Q: The target is a DUF402 domain-containing protein from Chloroflexota.

Target sequence: MKVVTVRLLKPTKNHTVTYQAEVVQMTPDYALVRARWDRPRLDLGYVTFETGDVFFEHFYANRWYNVFELRNATGALKGWYCNVTRPAIISAEAITSEDLDLDLFVSARRDRLLRLDVEEFEERELAQREPHIYAAAHAALDELECLARAGAPPFDRT

Starting minibinder: MKKKYLKLDDILLIIDYLGEGIEMDVDEDSLTITKDGKKLVIYRSESEDEFFKKLKDFVNELR

Predicted complex (target, then binder):
């Protein structure tokens, strides 16, 4: 199986998270990769990660977000964790995604859409410093919510 | 009170810094991390700077 390095840049934390993931599908504009949660159970309140859970991670070179589709070990959907980001840089060796600190969790039945910690995003002062990026980030969040409510890809799986 | 939700990027950051052999437990007020028999407690009321400092200090304690 083909493996790629995922690099999640977190500028506000001056850190890059790096891990290996299995390539499910890759084109110049889109990558779907798979990574396993091989750690103990962790209950975040709005979602619980359990050992053997699988993240199907959707990366887009032309959209300002990614979508991590969470399933348990037997394939049952647990929800979607969405990150607002700069468009991903996709290559055979690596996928790089710069986080903008604006997240959305979508429940498995798409009946709960939860914006996570919008205050962290606003503290970056992007509206003043980088108005184009600020506008793109908000548009991305609006688009994610629209797609989720409509059950449109990547929120069309059950 | 500052953080209502722990985000995936917070969890991934902790994992990236501490590596294997960690356990995490989340409650209303705090996140507790256990590694090598030592505990780190991060309160939701703490700032991002305080969070990051405590994490770096914990890494140094484990060496």
């Amino acid at each position: 199986m083909k493996v790629v390095t995922v690099r999640l840049l977190k500028p506000t934390k001056n850190h890059t998270v790096t891990y290996q993931a299995e390539v499910v599908q890759m084109t110049p504009d889109y990558a779907l990769v798979r990574a396993r949660w091989d750690r103990p159970r962790l209950d975040l309140g709005y979602v619980t990660f359990e050992t053997g859970d699988v993240f199907f991670e959707h990366f887009y070179a032309n959209r300002w977000y990614n979508v991590f589709e969470l399933r348990n070990a037997t394939g049952a959907l647990k929800g979607w964790y969405c990150n607002v980001t700069r468009p991903a840089i996709i290559s055979a060796e690596a996928i790089t995604s710069e986080d903008l600190d604006l997240d959305l969790f979508v429940s498995a039945r798409r009946d709960r859409l939860l914006r996570l910690d919008v205050e962290e995003f606003e503290e970056r002062e992007l509206a003043q410093r980088e108005p184009h990026i600020y506008a793109a980030a908000h548009a991305a969040l609006d688009e994610l919510e629209c797609l989720a409510r409509a059950g449109a890809p990547p929120f069309d799986r059950t | 009170m500052k953080k209502k939700y722990l985000k995936l990027d917070d969890i991934l950051l902790i994992i990236d810094y501490l590596g294997e052999g960690i356990e995490m437990d989340v409650d209303e007020d705090s996140l507790t991390i256990t590694k090598d028999g030592k505990k780190l407690v991060i309160y939701r009321s703490e700032s991002e700077d305080e969070f990051f400092k405590k994490l770096k200090d914990f890494v140094n304690e484990l060496r």

A: All structures and binding effects here are computed predictions, and none has been measured.

Q: In the binder's first helix, Y17 rests against target H15. What does Y17M do?

A: The modelled interface improves, and this mutant becomes the current lead. M17 still lies on H15, while binder L13 picks up target K13 and binder K7 pairs with target D117. A flexible methionine may let the helix settle better than a rigid ring does.

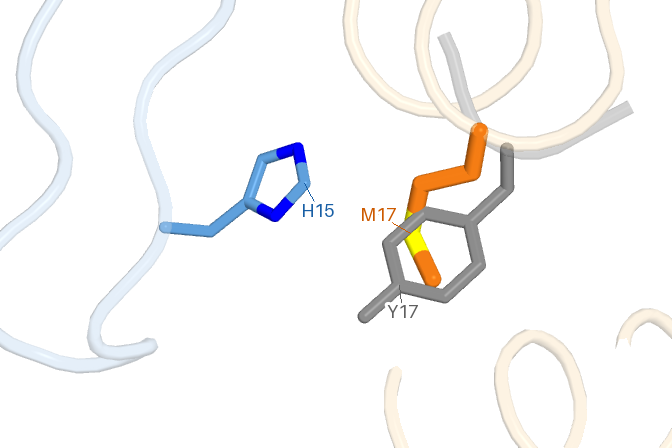
Y17M beside target H15, with the old side chain gray, the new one orange and target residues blue. Only one of the repeated predictions is pictured each time, with dashes for its possible hydrogen bonds; only those that persist from model to model count as bonds in the text.

Q: What about Y5F/I11F/I15R/D16I? Binder loop residue Y5 lies against target Y46, L114 and L116. In the first helix, I11 meets target W37, L42 and L44, I15 meets W37 and R39, and D16 hydrogen-bonds to H15 and the T18 backbone.

A: This mutant is far less likely to bind, by the model, and has no reliable placement. Crowding near target W37, repulsion from R39 and lost hydrogen bonds are all plausible, but cannot be separated.

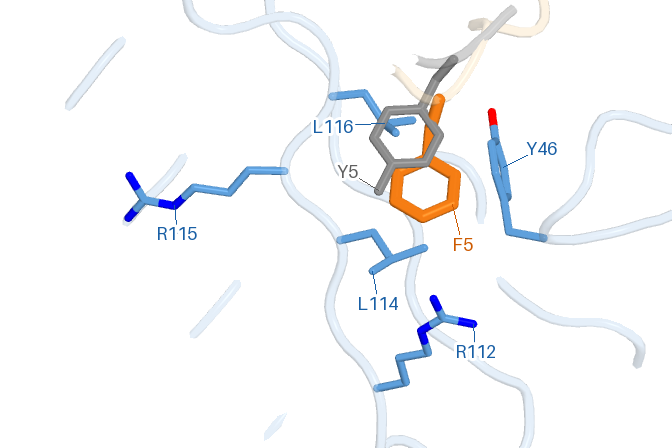
Y5F with target Y46, L114 and L116.

Q: D16S/M17R/G19E/I33F changes binder D16 and M17, both against target H15, along with G19, whose backbone bonds to target R39, and I33, a strand residue with no consistent target contact. How does it fare?

A: The modelled interface deteriorates sharply, leaving no trustworthy arrangement to inspect. Serine may be too short to keep D16's bonds, or the added bulk may disturb the binder's fold.

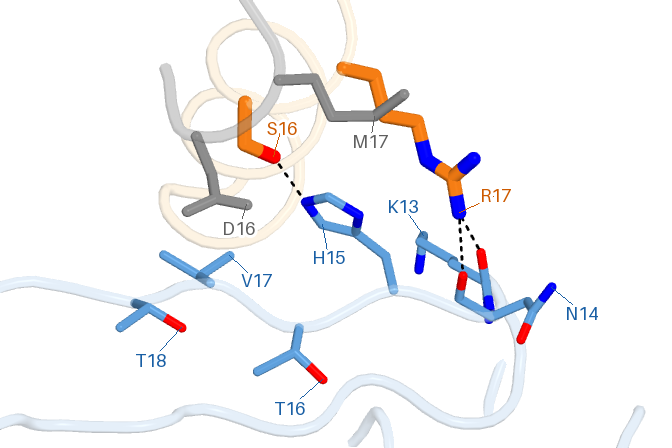
D16S and M17R near target H15, V17 and T18.

Q: And L8F/M24A/E48R/F52W? Binder L8 sits among target F49, F55, F68 and Y81, and M24, on the first strand, touches target L42. From the second helix, E48 forms a salt bridge with target K13, which F52 also touches.

A: The combination is expected to hurt badly, and the model cannot place it with confidence. It trims a hydrophobic contact, enlarges other side chains and puts positive charge near target K13, so several causes are possible.

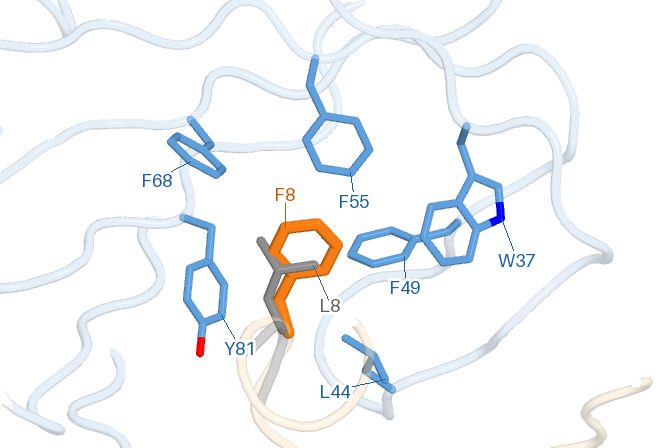
L8F among target F49, F55, F68 and Y81.

Q: Binder I15 lies across target W37 and R39. What happens with I15E alone?

A: The modelled interface deteriorates. E15 makes a salt bridge with R39, but both it and binder I11 lose W37, and the backbone bond from binder G19 to R39 disappears. An exposed charge pair apparently cannot make up for hydrophobic cover on the tryptophan.

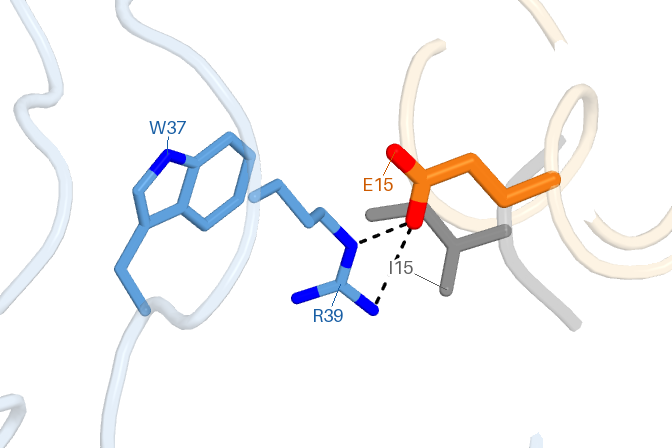
I15E beside target W37 and R39.

Q: How about Y5F/L12E/L13Q/E48L? Binder Y5 lies on the target's Y46 patch, L12 grazes target L8 and V17, L13 covers target K13, H15 and V17, and E48 pairs with target K13.

A: By the model, binding becomes much less likely, and no dependable complex emerges. Turning neighboring leucines polar may weaken the helix's contact face, though no single replacement can be blamed.

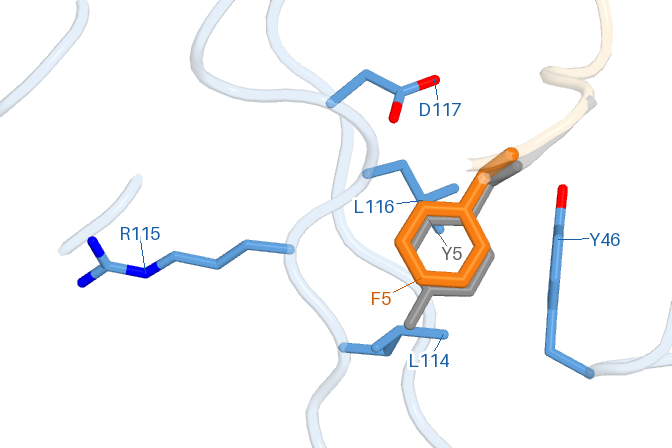
Y5F near target Y46, L116 and D117.

Q: L8F/D9E/L13A/D16E falls entirely in the first helix. Binder L8 occupies the aromatic pocket, D9 pairs with target K10, and L13 and D16 both reach target H15 and V17. What is predicted?

A: These replacements are expected to hurt. F8 keeps the same pocket partners, and E9 keeps K10 while adding a hydrogen bond to target Y81. However, A13 hardly reaches the target and E16 lacks the aspartate's hydrogen bonds. Those losses may outweigh the gain.

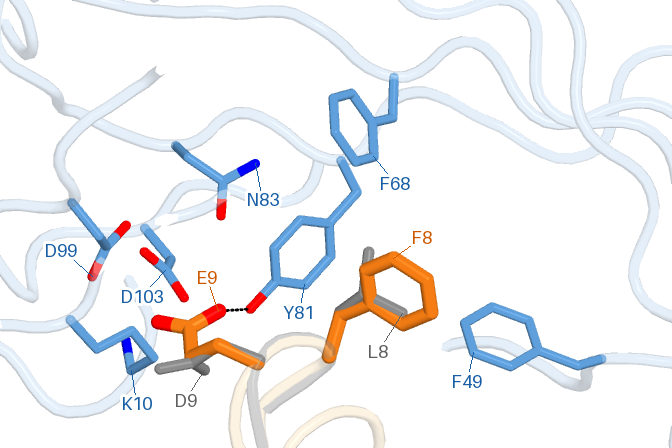
L8F and D9E with target K10, F49, F68 and Y81.

Q: What does D9S/L13F/M24A/F52L do? Binder D9 pairs with target K10, L13 and F52 both lean on target K13, and M24 meets target L42.

A: It is much less likely to bind, by the model. S9 trades the salt bridge for a hydrogen bond, F13 and L52 still reach K13, and A24 only brushes L42. Binder L8 also loses target F55, and I11 loses target W37, suggesting that the helix sits less snugly.

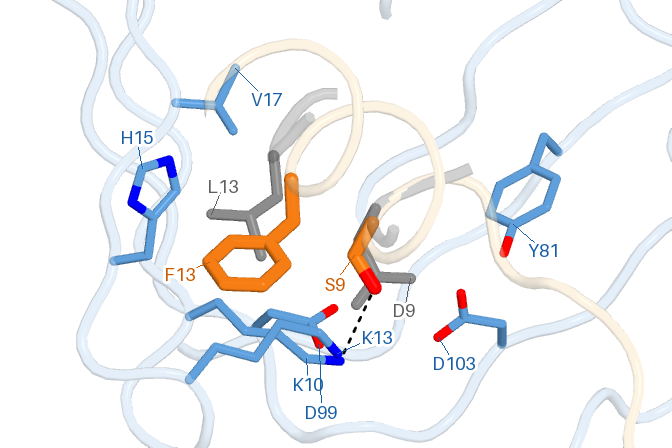
D9S and L13F near target K10, K13 and H15.

Q: Suppose only binder M24 changes, where it touches target L42. How does M24S fare?

A: The modelled interface deteriorates greatly. Serine merely skims target R41, L42 and D43, and farther away binder D9 loses its salt bridge to target K10. Methionine's long nonpolar chain probably helps seat the binder, which would also fit the poor showing of the mutants containing M24A.

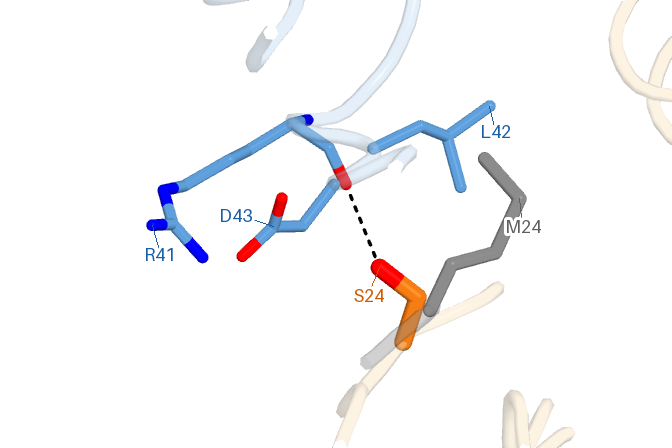
M24S beside target R41, L42 and D43, with the old binder overlaid on the new pose.

Q: Binder E48 pairs with target K13 but also lies near the acidic target residues D117 and E120. What about E48N?

A: The modelled interface is essentially unchanged, so the current lead stays. N48 gives up the salt bridge and hydrogen-bonds to E120. Lost attraction and relieved repulsion may roughly cancel.

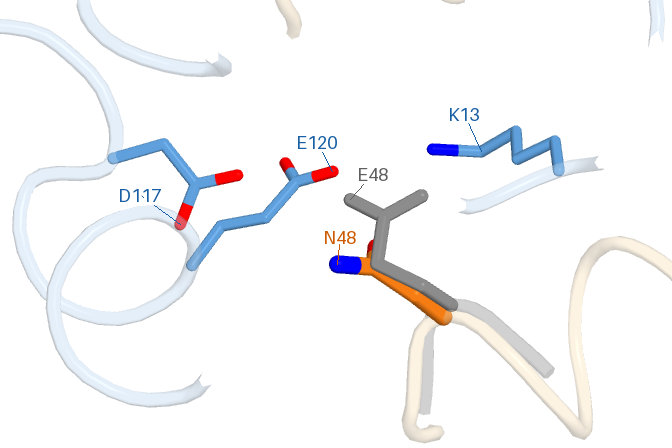
E48N with target K13, D117 and E120.

Q: Binder I22, in the loop after the first helix, only grazes target R39. What does I22V do?

A: It is expected to help, and joins Y17M in the current lead. The backbone hydrogen bond to R39 moves from binder G19 to V22, and binder V26 comes against target L42. The smaller side chain may let the loop and strand settle closer.

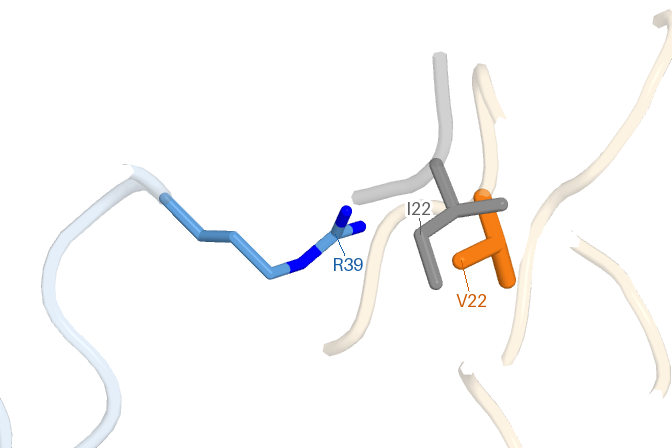
I22V beside target R39.

Q: In this lead, binder L13 rests on target K13 and H15. How does L13Q compare?

A: Binding is less likely, by the model. Q13 keeps H15 but loses K13, and binder D16 loses its bond to the target T18 backbone. Leucine probably suits the nonpolar stem of that lysine better than an amide does.

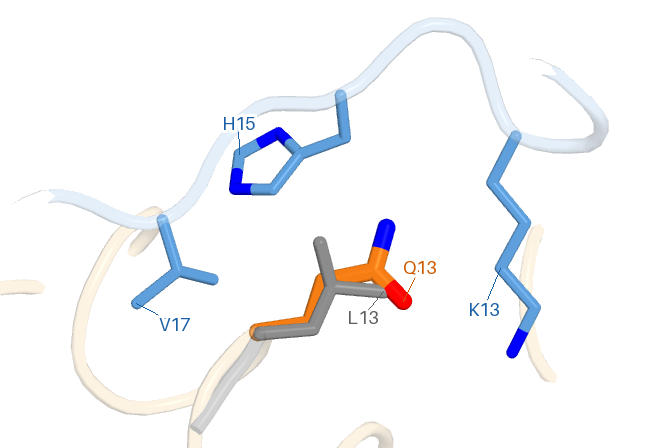
L13Q near target K13, H15 and V17.

Q: And Y5W/L13D/D16N/V26R? Binder Y5 meets target Y46, L114 and L116, L13 meets K13 and H15, D16 bonds to H15 and T18, and V26, on the first strand, touches L42.

A: A large deterioration shows in the modelled interface. W5 keeps the same partners, D13 forms a salt bridge with target K13, and R26 bonds to the target D43 backbone, but N16 loses the aspartate's hydrogen bonds. That loss, or the cost of taking a charge at position 13 out of water, could be responsible.

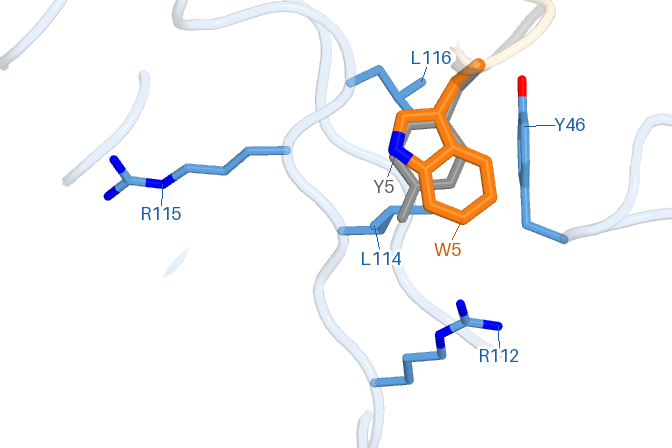
Y5W with target Y46, L114 and L116.

Q: What if binder V26, against target L42, is shortened by V26A?

A: It is expected to make little difference, and the current lead stands. A26 has only glancing contact with target L42 and D43, so valine's packing here seems dispensable.

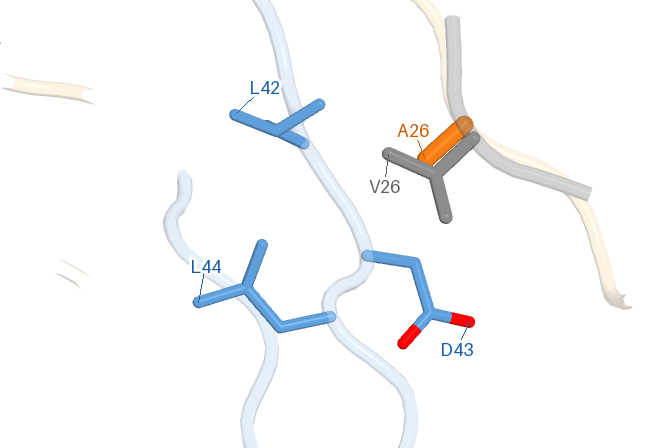
V26A near target L42, D43 and L44.

Q: What does L13H do to the spot where binder leucine covers target K13 and H15?

A: It is expected to hurt severely. Like glutamine, histidine keeps H15 and loses K13. Binder L8 also loses target F55, and D16 loses target V17, despite new backbone bonds near the binder's N-terminus. A rigid polar ring may shift the helix.

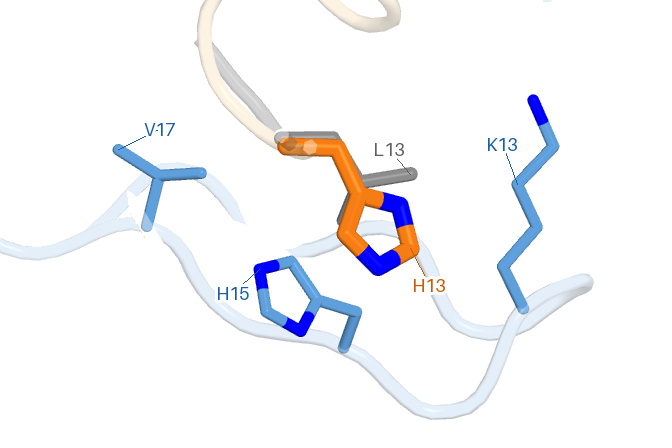
L13H beside target K13, H15 and V17.

Q: How does K4R/L6I/V26A/E48S fare? In the binder's N-terminal loop, K4 grazes target E120, while L6 touches target L44 and bonds to Y46 through its backbone. V26 meets target L42, and E48 now only brushes target K13 and E120.

A: This mutant is more likely to bind, by the model, and becomes the current lead. R4 stays peripheral, I6 keeps leucine's contacts, and A26 eases off L42. S48 hydrogen-bonds to E120, while binder Y5 gains a backbone bond to target D117 as binder K7 lets go of it. The new bonds may explain the gain, but no replacement can take sole credit, and V26A alone is neutral.

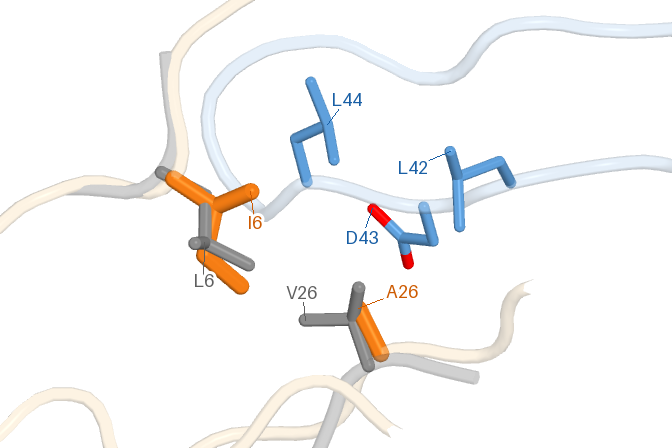
L6I and V26A near target L42, D43 and L44.

Q: Which design is best overall?

A: That one, carrying K4R/L6I/Y17M/I22V/V26A/E48S. Its interface is confidently modelled, and it is predicted to be far more likely to bind than the starting design.

Final sequence: MKKRYIKLDDILLIIDMLGEGVEMDADEDSLTITKDGKKLVIYRSESSDEFFKKLKDFVNELR

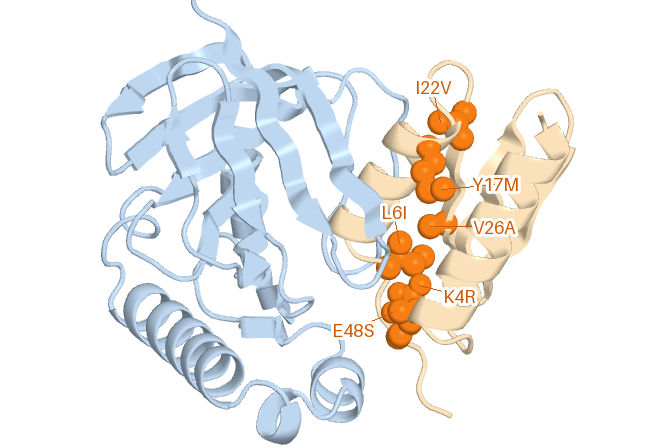
The final complex, with the target pale blue, the binder pale orange and side chains that differ from the start as orange spheres.

Q: What does this target want from a binder?

A: The predictions favor a helix with a hydrophobic face: binder L8 in the pocket of target F49, F55, F68 and Y81, I11 and I15 on target W37, and L13 across target K13 and H15. Beside it, they favor a long nonpolar residue at binder position 24 against target L42. Single replacements support the preferences at 13, 15 and 24, whereas 8 and 11 change only in combinations. Methionine is preferred to tyrosine at 17, and valine to isoleucine at 22.

The best model also keeps binder Y5 on target Y46 and L116, D9 paired with target K10, and D16 bonded to target H15 and T18, though none is tested alone. Binder position 26 tolerates alanine, and 48 accepts a small neutral polar residue facing target E120. The predictions argue against polar or charged side chains at binder positions 13, 15 and 24, even where the replacement offers a new salt bridge.